LpqH nanobody design notes

The target is the lipoprotein LpqH from Mycobacterium tuberculosis; the sequence used may be one domain of it.

Target sequence: MDSGPKVVIDGKDQNVTGSVVCTTAAGNVNIAIGGAATGIAAVLTDGNPPEVKSVGLGNVNGVTLGYTSGTGQGNASATKDGSHYKITGTATGVDMANPMSPVNKSFEIEVTCSTKLAAALEHHHHHH

Starting nanobody, with residues numbered sequentially along the chain: QVQLQESGGGLVQPGGSLRLSCAASGLTGSILFMSWYRQAPGKERELVATTFFGGIFTQYADSVKGRFTISRDNAKNTVSLQMNSLKPEDTAVYYCNLLLSRDDGAPQYWGQGTQVTVSS

Backbone model:
């Protein structure tokens, strides 16, 4: 079974599918899941443990959530094990079923920022 | 090449207003986040405001809530920051930031910054 991304909101797996892309640059690890269609993204520091700068969950089964460090709202923390990241916390947002009332929900994101693309390109290049 | 161009900074008296603008060009992907950060001398860069998902959802630092409003023009790939009731504590270089989603990564870009000075 492919270990795709895991996105959990209020303890319920959201069954998110799609590509995980990651960029490490300028002291950050930037993560995007499922492209612009789902709008799931995170910015972490590249330290160990990483610090969470921002998380966005665009429209995940009718729920939009955001966390940004420095707002005093919500919380987030991350752990890193090799290229595997787990981000957990609480975020604020809207439920599109009742968009006039802000919500506060727990979230969990688990992803692997693989070097598989780089390794696959290197393996393909060497062709043994 | 992705470029971010900030404009609208300047010198203003306390209680005054400024409107910052940031235009993104050369995009190679879809914008996920656009944000304003600021950095005062001797301090770390800090969040001011973030807009997510085409401007549908916004968040603000506590120190600017009720005074600043972020808005986004998706057709022009522009984010603006309306700053009202300015205080000397708002004096800083203001930086535009964006996060792209591309097939091969999720790069972040920063503008060069625009100076805002609030002084009596």
């Amino acid at each position: 079974m492919d270990s795709g991304p895991k996105v959990v909101i209020d303890g319920k797996d959201q069954n998110v599918t799609g590509s995980v892309v990651c960029t490490t640059a300028a002291g950050n690890v930037n993560i995007a899941i499922g492209g612009a269609a789902t709008g799931i993204a995170a910015v972490l520091t590249d330290g160990n443990p990483p610090e969470v700068k921002s998380v966005g969950l665009g429209n995940v089964n009718g729920v939009t959530l955001g966390y940004t460090s420095g707002t005093g709202q919500g919380n987030a923390s991350a752990t890193k094990d090799g290229s595997h990241y787990k981000i957990t916390g609480t975020a604020t947002g809207v439920d599109m079923a009742n968009p006039m009332s802000p919500v506060n929900k727990s979230f969990e994101i688990e992803v692997t920022c693989s070097t598989k693309l780089a390794a696959a390109l290197e393996h393909h290049h060497h062709h043994h | 090449q992705v470029q971010l161009q900030e404009s609208g900074g300047g010198l203003v008296q306390p209680g005054g207003s400024l409107r910052l603008s940031c235009a993104a060009s050369g995009l190679t992907g879809s914008i996920l986040f656009m944000s304003w950060y600021r950095q005062a001398p001797g301090k770390e860069r800090e969040l001011v405001a973030t807009t997510f998902f085409g401007g549908i959802f916004t968040q603000y630092a506590d120190s600017v809530k009720g005074r600043f409003t972020i808005s986004r023009d998706n057709a022009k790939n522009t984010v603006s920051l309306q700053m009202n009731s300015l205080k000397p504590e708002d004096t800083a270089v203001y930086y535009c930031n964006l996060l792209l989603s591309r097939d091969d990564g999720a790069p972040q870009y920063w503008g060069q910054g625009t100076q805002v000075t609030v002084s009596s």

The structures described here are computed models, and every effect on binding comes from a computed interface score, not from a laboratory measurement.

The first design, p.Leu99His/p.Pro107Lys, ranked far worse than the reference, meaning the best design so far, which at this point was the starting nanobody. Both residues are in CDR3. In the reference, Leu99 lay against the target's Val43, while Pro107 made only slight contact with the target's Asn30. The variant gave no reliable binding arrangement, so no new contacts can be described. A likely reason is that polar His99 suited apolar Val43 less well than leucine did, though the effect of Lys107 cannot be separated from it. The reference was kept.

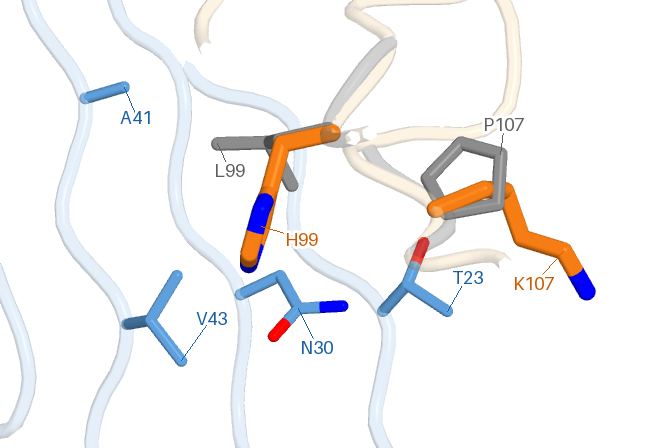
Close-up of p.Leu99His/p.Pro107Lys laid onto the earlier design's pose, with the old side chains in gray, the new ones in orange and target residues Thr23, Asn30, Ala41 and Val43 in blue. Only one of the repeated predictions is pictured each time, with dashes for its possible hydrogen bonds; the discussion ignores those that don't recur across predictions.

Next came p.Phe57Asn/p.Gln108Tyr, for which predicted binding was far weaker. Phe57, in CDR2, had covered the target's Gly66, Thr92 and Gly93, and Gln108, in CDR3, had rested against the target's Val43. Neither new side chain could be placed with confidence. Asparagine is smaller and more polar than phenylalanine, so it probably left much of that surface uncovered, but the larger Tyr108 may have contributed too. The reference did not change.

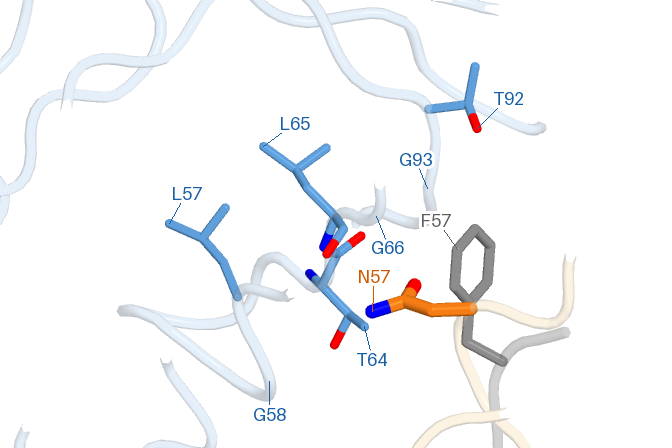
Close-up of p.Phe57Asn laid onto the earlier design's pose, with target residues Thr64, Gly66, Thr92 and Gly93 among those drawn.

The design p.Ser30Phe also ranked far lower than the reference and was dropped. Ser30 is in CDR1, where it only grazed the target's Ala36. With phenylalanine there, the model no longer settled on a trustworthy complex. The bulk of the new ring may have been hard to accommodate, but the reference contacts are too slight to explain so large a drop.

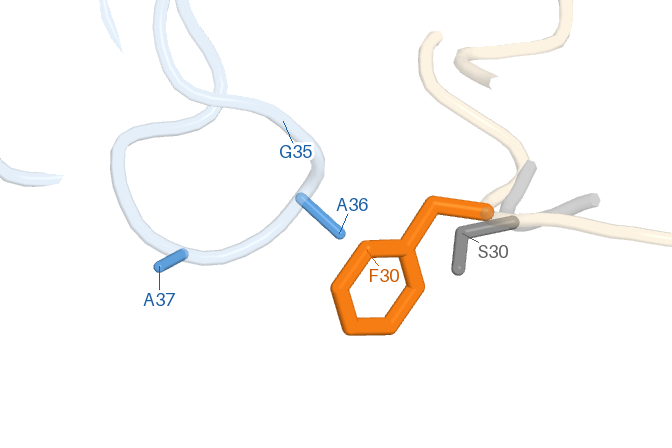
Close-up of p.Ser30Phe laid onto the earlier design's pose, with target residues Gly35, Ala36 and Ala37 drawn.

With p.Phe52Ile, the design ranked far worse. Phe52 is in CDR2 and sat against the target's Gly56. Isoleucine is also apolar, yet its predicted complex was too uncertain to read. The mutation removed an aromatic ring, and the loss of that flat surface is a plausible cause. The reference kept Phe52.

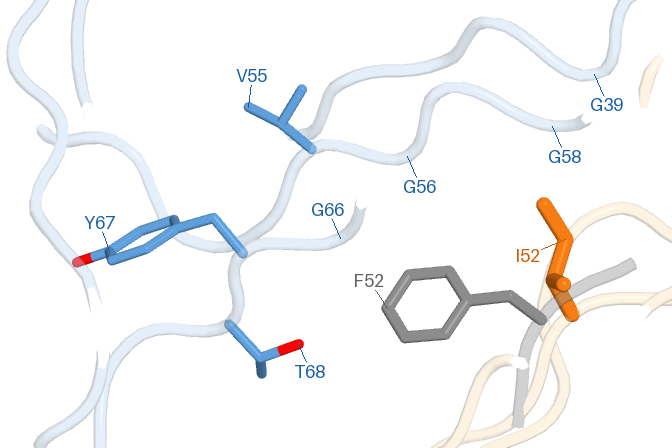
Close-up of p.Phe52Ile laid onto the earlier design's pose, with target residues Val55, Gly56, Gly66 and Thr68 among those drawn.

Predicted binding was again far weaker for p.Phe53Asn/p.Pro107Arg, and neither mutation was carried forward. Phe53, the neighbouring CDR2 residue, had packed against the target's Gly58 and Thr64; Pro107, in CDR3, had only a marginal contact with Asn30 of the target. No dependable pose emerged for the pair. Asn53 offered less apolar surface than phenylalanine, which may have mattered, but the charged Arg107 was introduced at the same time.

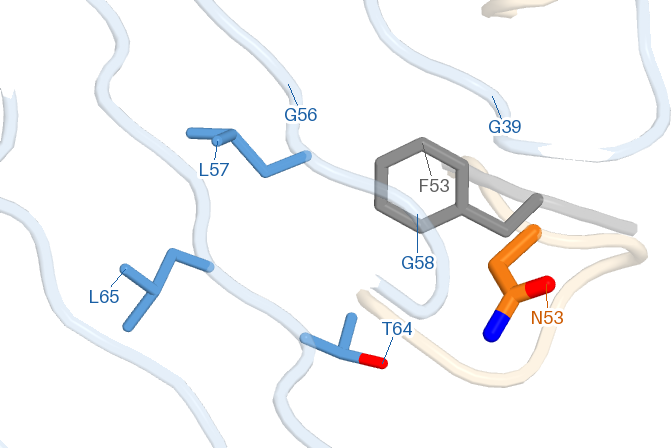
Close-up of p.Phe53Asn laid onto the earlier design's pose, with target residues Gly39, Gly56, Gly58 and Thr64 among those drawn.

The design p.Phe52Tyr/p.Ala106Glu ranked far lower. In the reference, Phe52 touched the target's Gly56, while CDR3 residue Ala106 rested on the target's Ala32 and hydrogen-bonded through its own backbone to the target's Asn30. The model offered no clear replacement for either set of contacts. Glutamate brought both size and negative charge to a spot that had held a small methyl group, a possible source of trouble, but the pair does not show which mutation was responsible. The reference stood.

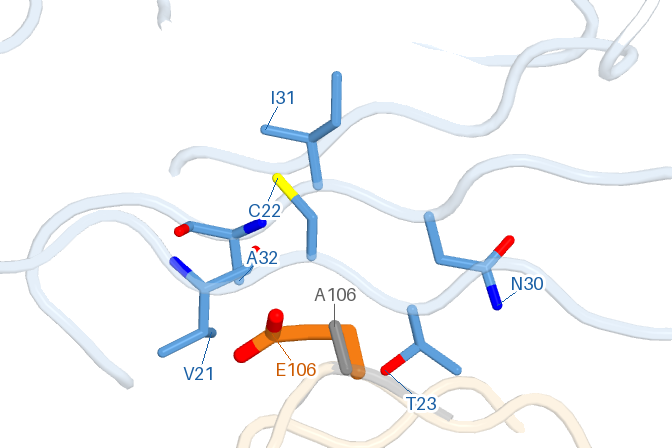
Close-up of p.Ala106Glu laid onto the earlier design's pose, with target residues Thr23, Asn30 and Ala32 among those drawn.

The single mutation p.Ala106Gly ranked far worse as well. It removed only the methyl group that had rested on the target's Ala32; glycine still has the backbone groups needed for a bond like the one to Asn30. Even so, the interface was not predicted with confidence. Glycine makes a chain more flexible, so a less settled CDR3 is one possible explanation. Ala106 was retained.

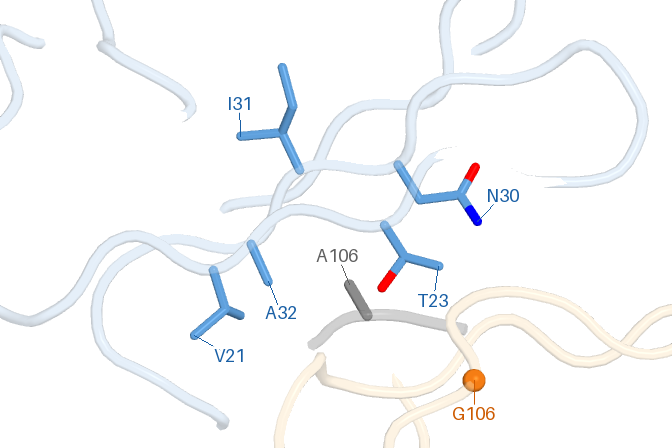
Close-up of p.Ala106Gly laid onto the earlier design's pose, with target residues Thr23, Asn30 and Ala32 among those drawn.

For p.Phe57Glu, predicted binding was far weaker than for the reference. This CDR2 position had covered the target's Gly66, Thr92 and Gly93 with an aromatic ring. Glutamate replaced the ring with a charged group, and its contacts could not be modelled reliably. Burying a charge without a clear partner is usually costly, which probably counted against it. Phe57 stayed in the reference.

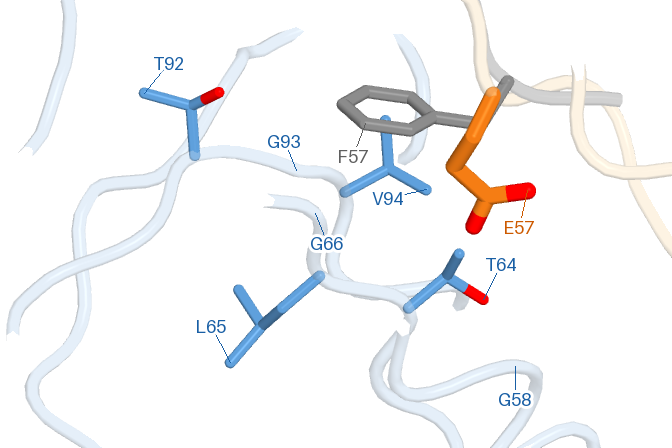
Close-up of p.Phe57Glu laid onto the earlier design's pose, with target residues Gly66, Thr92, Gly93 and Val94 among those drawn.

The design p.Phe33Tyr ranked far worse and was set aside. Phe33, in CDR1, had packed over the target's Ser54, Val55 and Gly56. Tyrosine kept the ring and added a single hydroxyl, but the predicted complex lost its certainty. The added polar group may have been poorly accommodated in this contact.

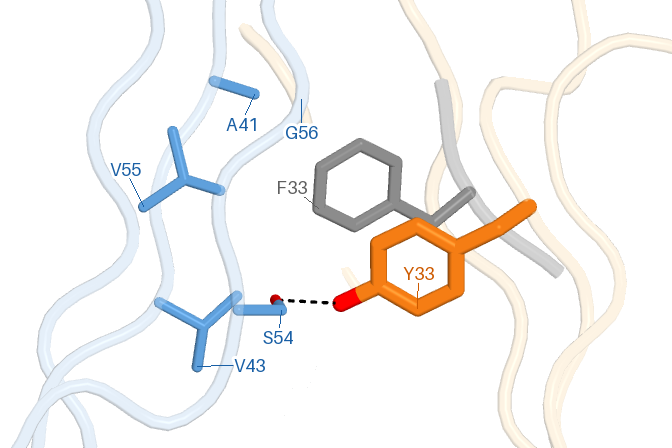
Close-up of p.Phe33Tyr, with target residues Ala41, Val43, Ser54, Val55 and Gly56 drawn.

In p.Phe52Val, the CDR2 residue facing the target's Gly56 was changed once more, and the design ranked far lower than the reference. Valine is apolar but much smaller than phenylalanine and has no ring. As with isoleucine here, no convincing pose was obtained, which fits a need for a broad aromatic surface. Phe52 was kept.

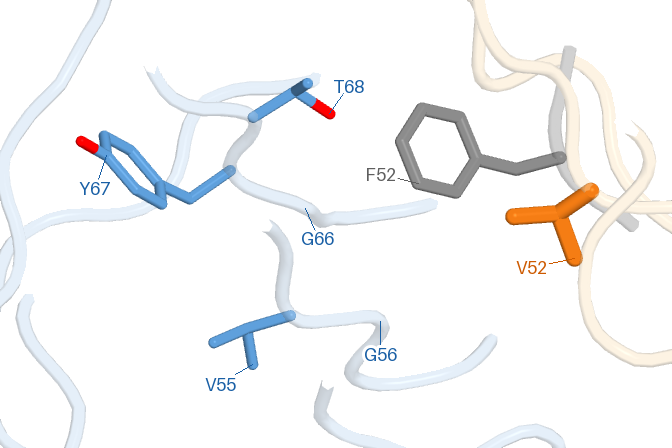
Close-up of p.Phe52Val, with target residues Val55, Gly56, Gly66, Tyr67 and Thr68 drawn.

The design p.Phe53Ile/p.Asp103Leu had far weaker predicted binding. Phe53 had packed on the target's Gly58 and Thr64, while Asp103, in CDR3, had just reached the target's Val21. The new contacts remained undefined. Losing the ring at position 53 may have hurt, but the change from a charged to an apolar residue at position 103 was not tested separately. The reference was unchanged.

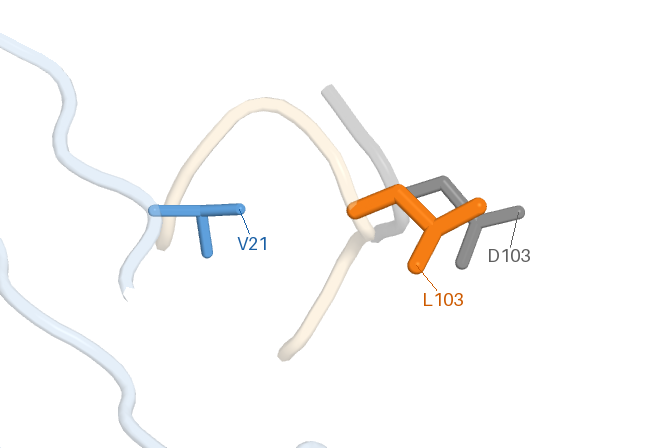
Close-up of p.Asp103Leu laid onto the earlier design's pose, with target residue Val21 drawn.

With p.Phe33Lys, the design ranked far worse. The CDR1 phenylalanine had sat over the target's Ser54, Val55 and Gly56, and lysine put a flexible, positively charged chain in its place. The model found no well-defined interface. The charge was probably a poor match for this largely apolar contact, so the reference kept Phe33.

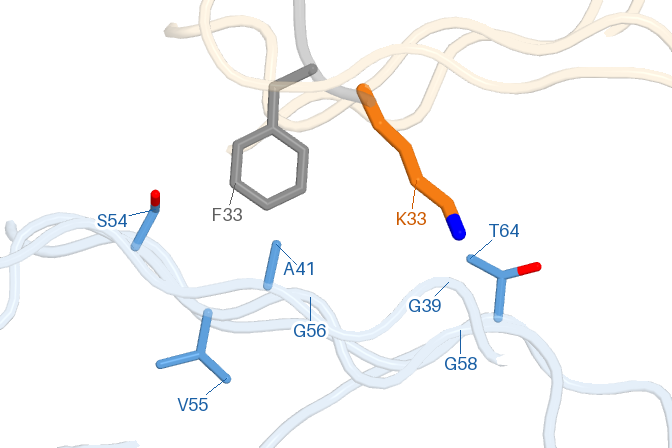
Close-up of p.Phe33Lys, with target residues Ala41, Ser54, Val55 and Gly56 among those drawn.

The design p.Thr50Ile/p.Gly105Phe ranked better and became the new reference, with both mutations carried forward. Thr50, in CDR2, had made only slight contact with the target's Thr68; Ile50 packed against it. Gly105, in CDR3, had just touched the target's Val21, whereas Phe105 lay on the target's Thr23. Phe53, itself unchanged, also gained contact with the target's Ile40. The extra apolar surface plausibly helped, although the two mutations were not tested apart.

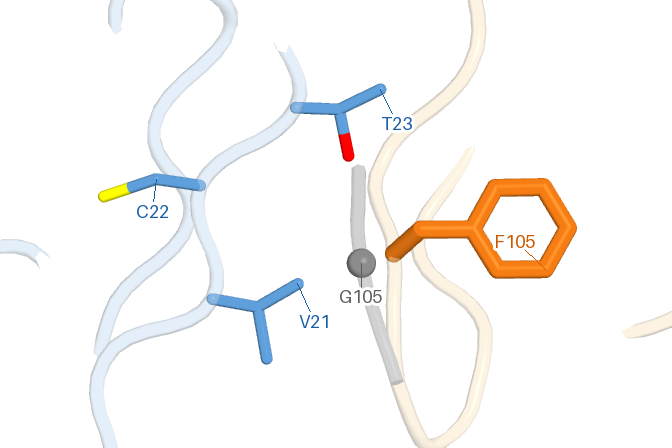
Close-up of p.Gly105Phe, with target residues Val21, Cys22 and Thr23 drawn.

Made on that new reference, p.Ser30Phe/p.Leu99Gln ranked far lower. Ser30 still made only a faint contact with the target's Ala36, while Leu99 now rested on both Asn30 and Val43 of the target. Neither replacement had a dependable position. Polar Gln99 may have suited Val43 less well than leucine, but Phe30 had already ranked far worse alone on the starting nanobody, so the cause is not isolated. Neither mutation was kept.

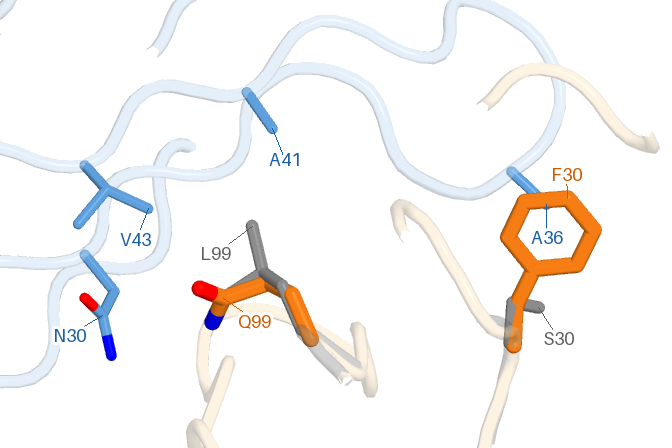
Close-up of p.Ser30Phe/p.Leu99Gln laid onto the earlier design's pose, with target residues Asn30, Ala36, Ala41 and Val43 drawn.

The design p.Phe53Leu also ranked far worse than the reference. Phe53 now touched a wide patch of the target: Gly39, Ile40, Gly56, Leu57 and Gly58. Leucine is apolar too, but it is smaller and not aromatic, and the interface could no longer be modelled with confidence. It probably could not cover as much of the patch. Phe53 was retained.

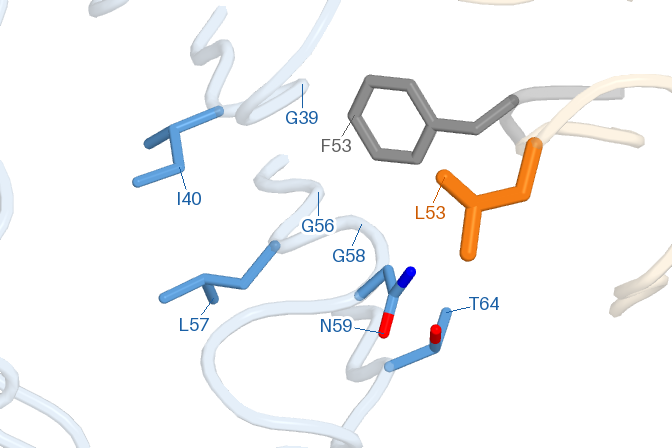
Close-up of p.Phe53Leu laid onto the earlier design's pose, with target residues Gly39, Ile40, Gly56, Leu57 and Gly58 among those drawn.

With p.Phe52Tyr, now made alone, the design ranked better and replaced the reference. Phe52 had packed on the target's Gly56 and Gly66. Tyr52 kept both contacts, and its side chain added hydrogen bonds to Thr68 and to the backbone of Tyr67 and Thr68. In exchange, the binder's Gln59 lost its hydrogen bonds to Thr68 and its packing on Gly66. Tyrosine probably helped by combining an aromatic face with a polar group. The earlier failure of this mutation alongside Ala106Glu therefore cannot be blamed on Tyr52 alone.

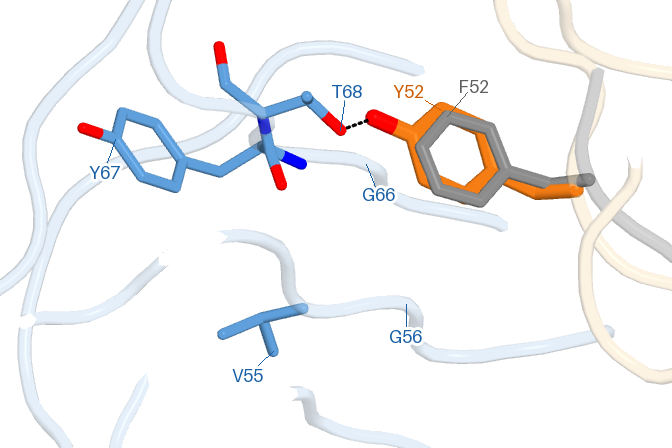
Close-up of p.Phe52Tyr, with target residues Val55, Gly56, Gly66, Tyr67 and Thr68 drawn.

Next, p.Leu99Phe/p.Ala106Gly ranked far lower than the Tyr52 reference. Leu99 had packed on the target's Asn30 and Val43, and the backbone of Ala106 had hydrogen-bonded to the target's Thr23 and Asn30. Those contacts were not recovered in any reliable form. Phe99 may have been too bulky, but Gly106 had already ranked far worse alone on the starting nanobody, so the result says little about phenylalanine itself. The reference was unchanged.

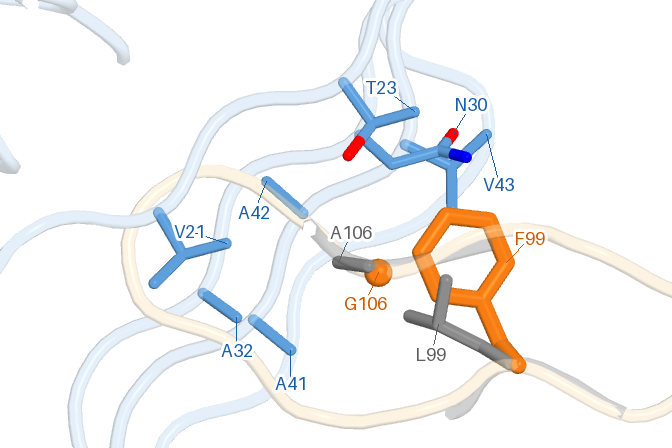
Close-up of p.Leu99Phe/p.Ala106Gly laid onto the earlier design's pose, with target residues Thr23, Asn30, Ala32 and Val43 among those drawn.

For p.Leu99Tyr, predicted binding was far weaker than for the reference. This time the CDR3 leucine resting on the target's Asn30 and Val43 was the only residue changed. Tyrosine is larger and carries a polar hydroxyl, and the model gave no clear view of how it would sit. Its size, its polarity or both may have been unsuitable, so Leu99 was kept.

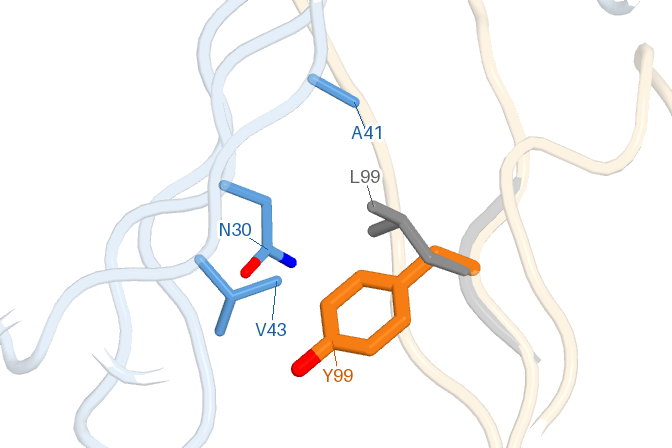
Close-up of p.Leu99Tyr laid onto the earlier design's pose, with target residues Asn30, Ala41 and Val43 drawn.

The best design overall was thus the starting nanobody with p.Thr50Ile/p.Phe52Tyr/p.Gly105Phe. It ranked far better than the start, and its interface was predicted with confidence.

Final nanobody sequence: QVQLQESGGGLVQPGGSLRLSCAASGLTGSILFMSWYRQAPGKERELVAITYFGGIFTQYADSVKGRFTISRDNAKNTVSLQMNSLKPEDTAVYYCNLLLSRDDFAPQYWGQGTQVTVSS

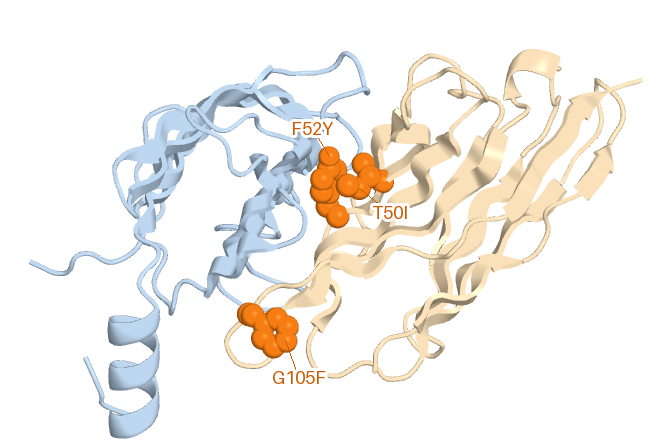
The whole final complex, with the target in pale blue, the binder in pale orange and the side chains that differ from the start shown as orange spheres.

The predictions favor a binder that covers this face of LpqH with a mostly apolar, aromatic surface. The target offers many small residues here, including Gly39, Ala41, Gly56, Gly58, Gly66 and Gly93, and large binder side chains lie across them. Phe33 and Phe57 are best left as phenylalanine: tyrosine and lysine each failed alone at position 33, as did glutamate at position 57. Phe53 also appears to need its ring, since leucine alone ranked far worse; asparagine and isoleucine fared no better, though each came with a second mutation. At position 52, isoleucine and valine failed, while tyrosine improved the later reference by keeping the packing and adding hydrogen bonds.

In CDR3, the predictions favor leucine at position 99, against the target's Val43. Tyrosine failed there alone, and histidine, glutamine and phenylalanine failed in pairs. Alanine is favored at position 106, where even glycine alone ranked far worse; glutamate was tried only in a pair. Ile50 and Phe105 are worth keeping together, since their separate contributions are unknown.

The main things to avoid are charged or smaller replacements for the central phenylalanines, and added bulk at Ser30, despite its slight contact. Lysine and arginine at position 107 appeared only in failed pairs, so the case against them is weaker. Where polarity is wanted, the clearest example is Tyr52, which gained hydrogen bonds without giving up its aromatic contact.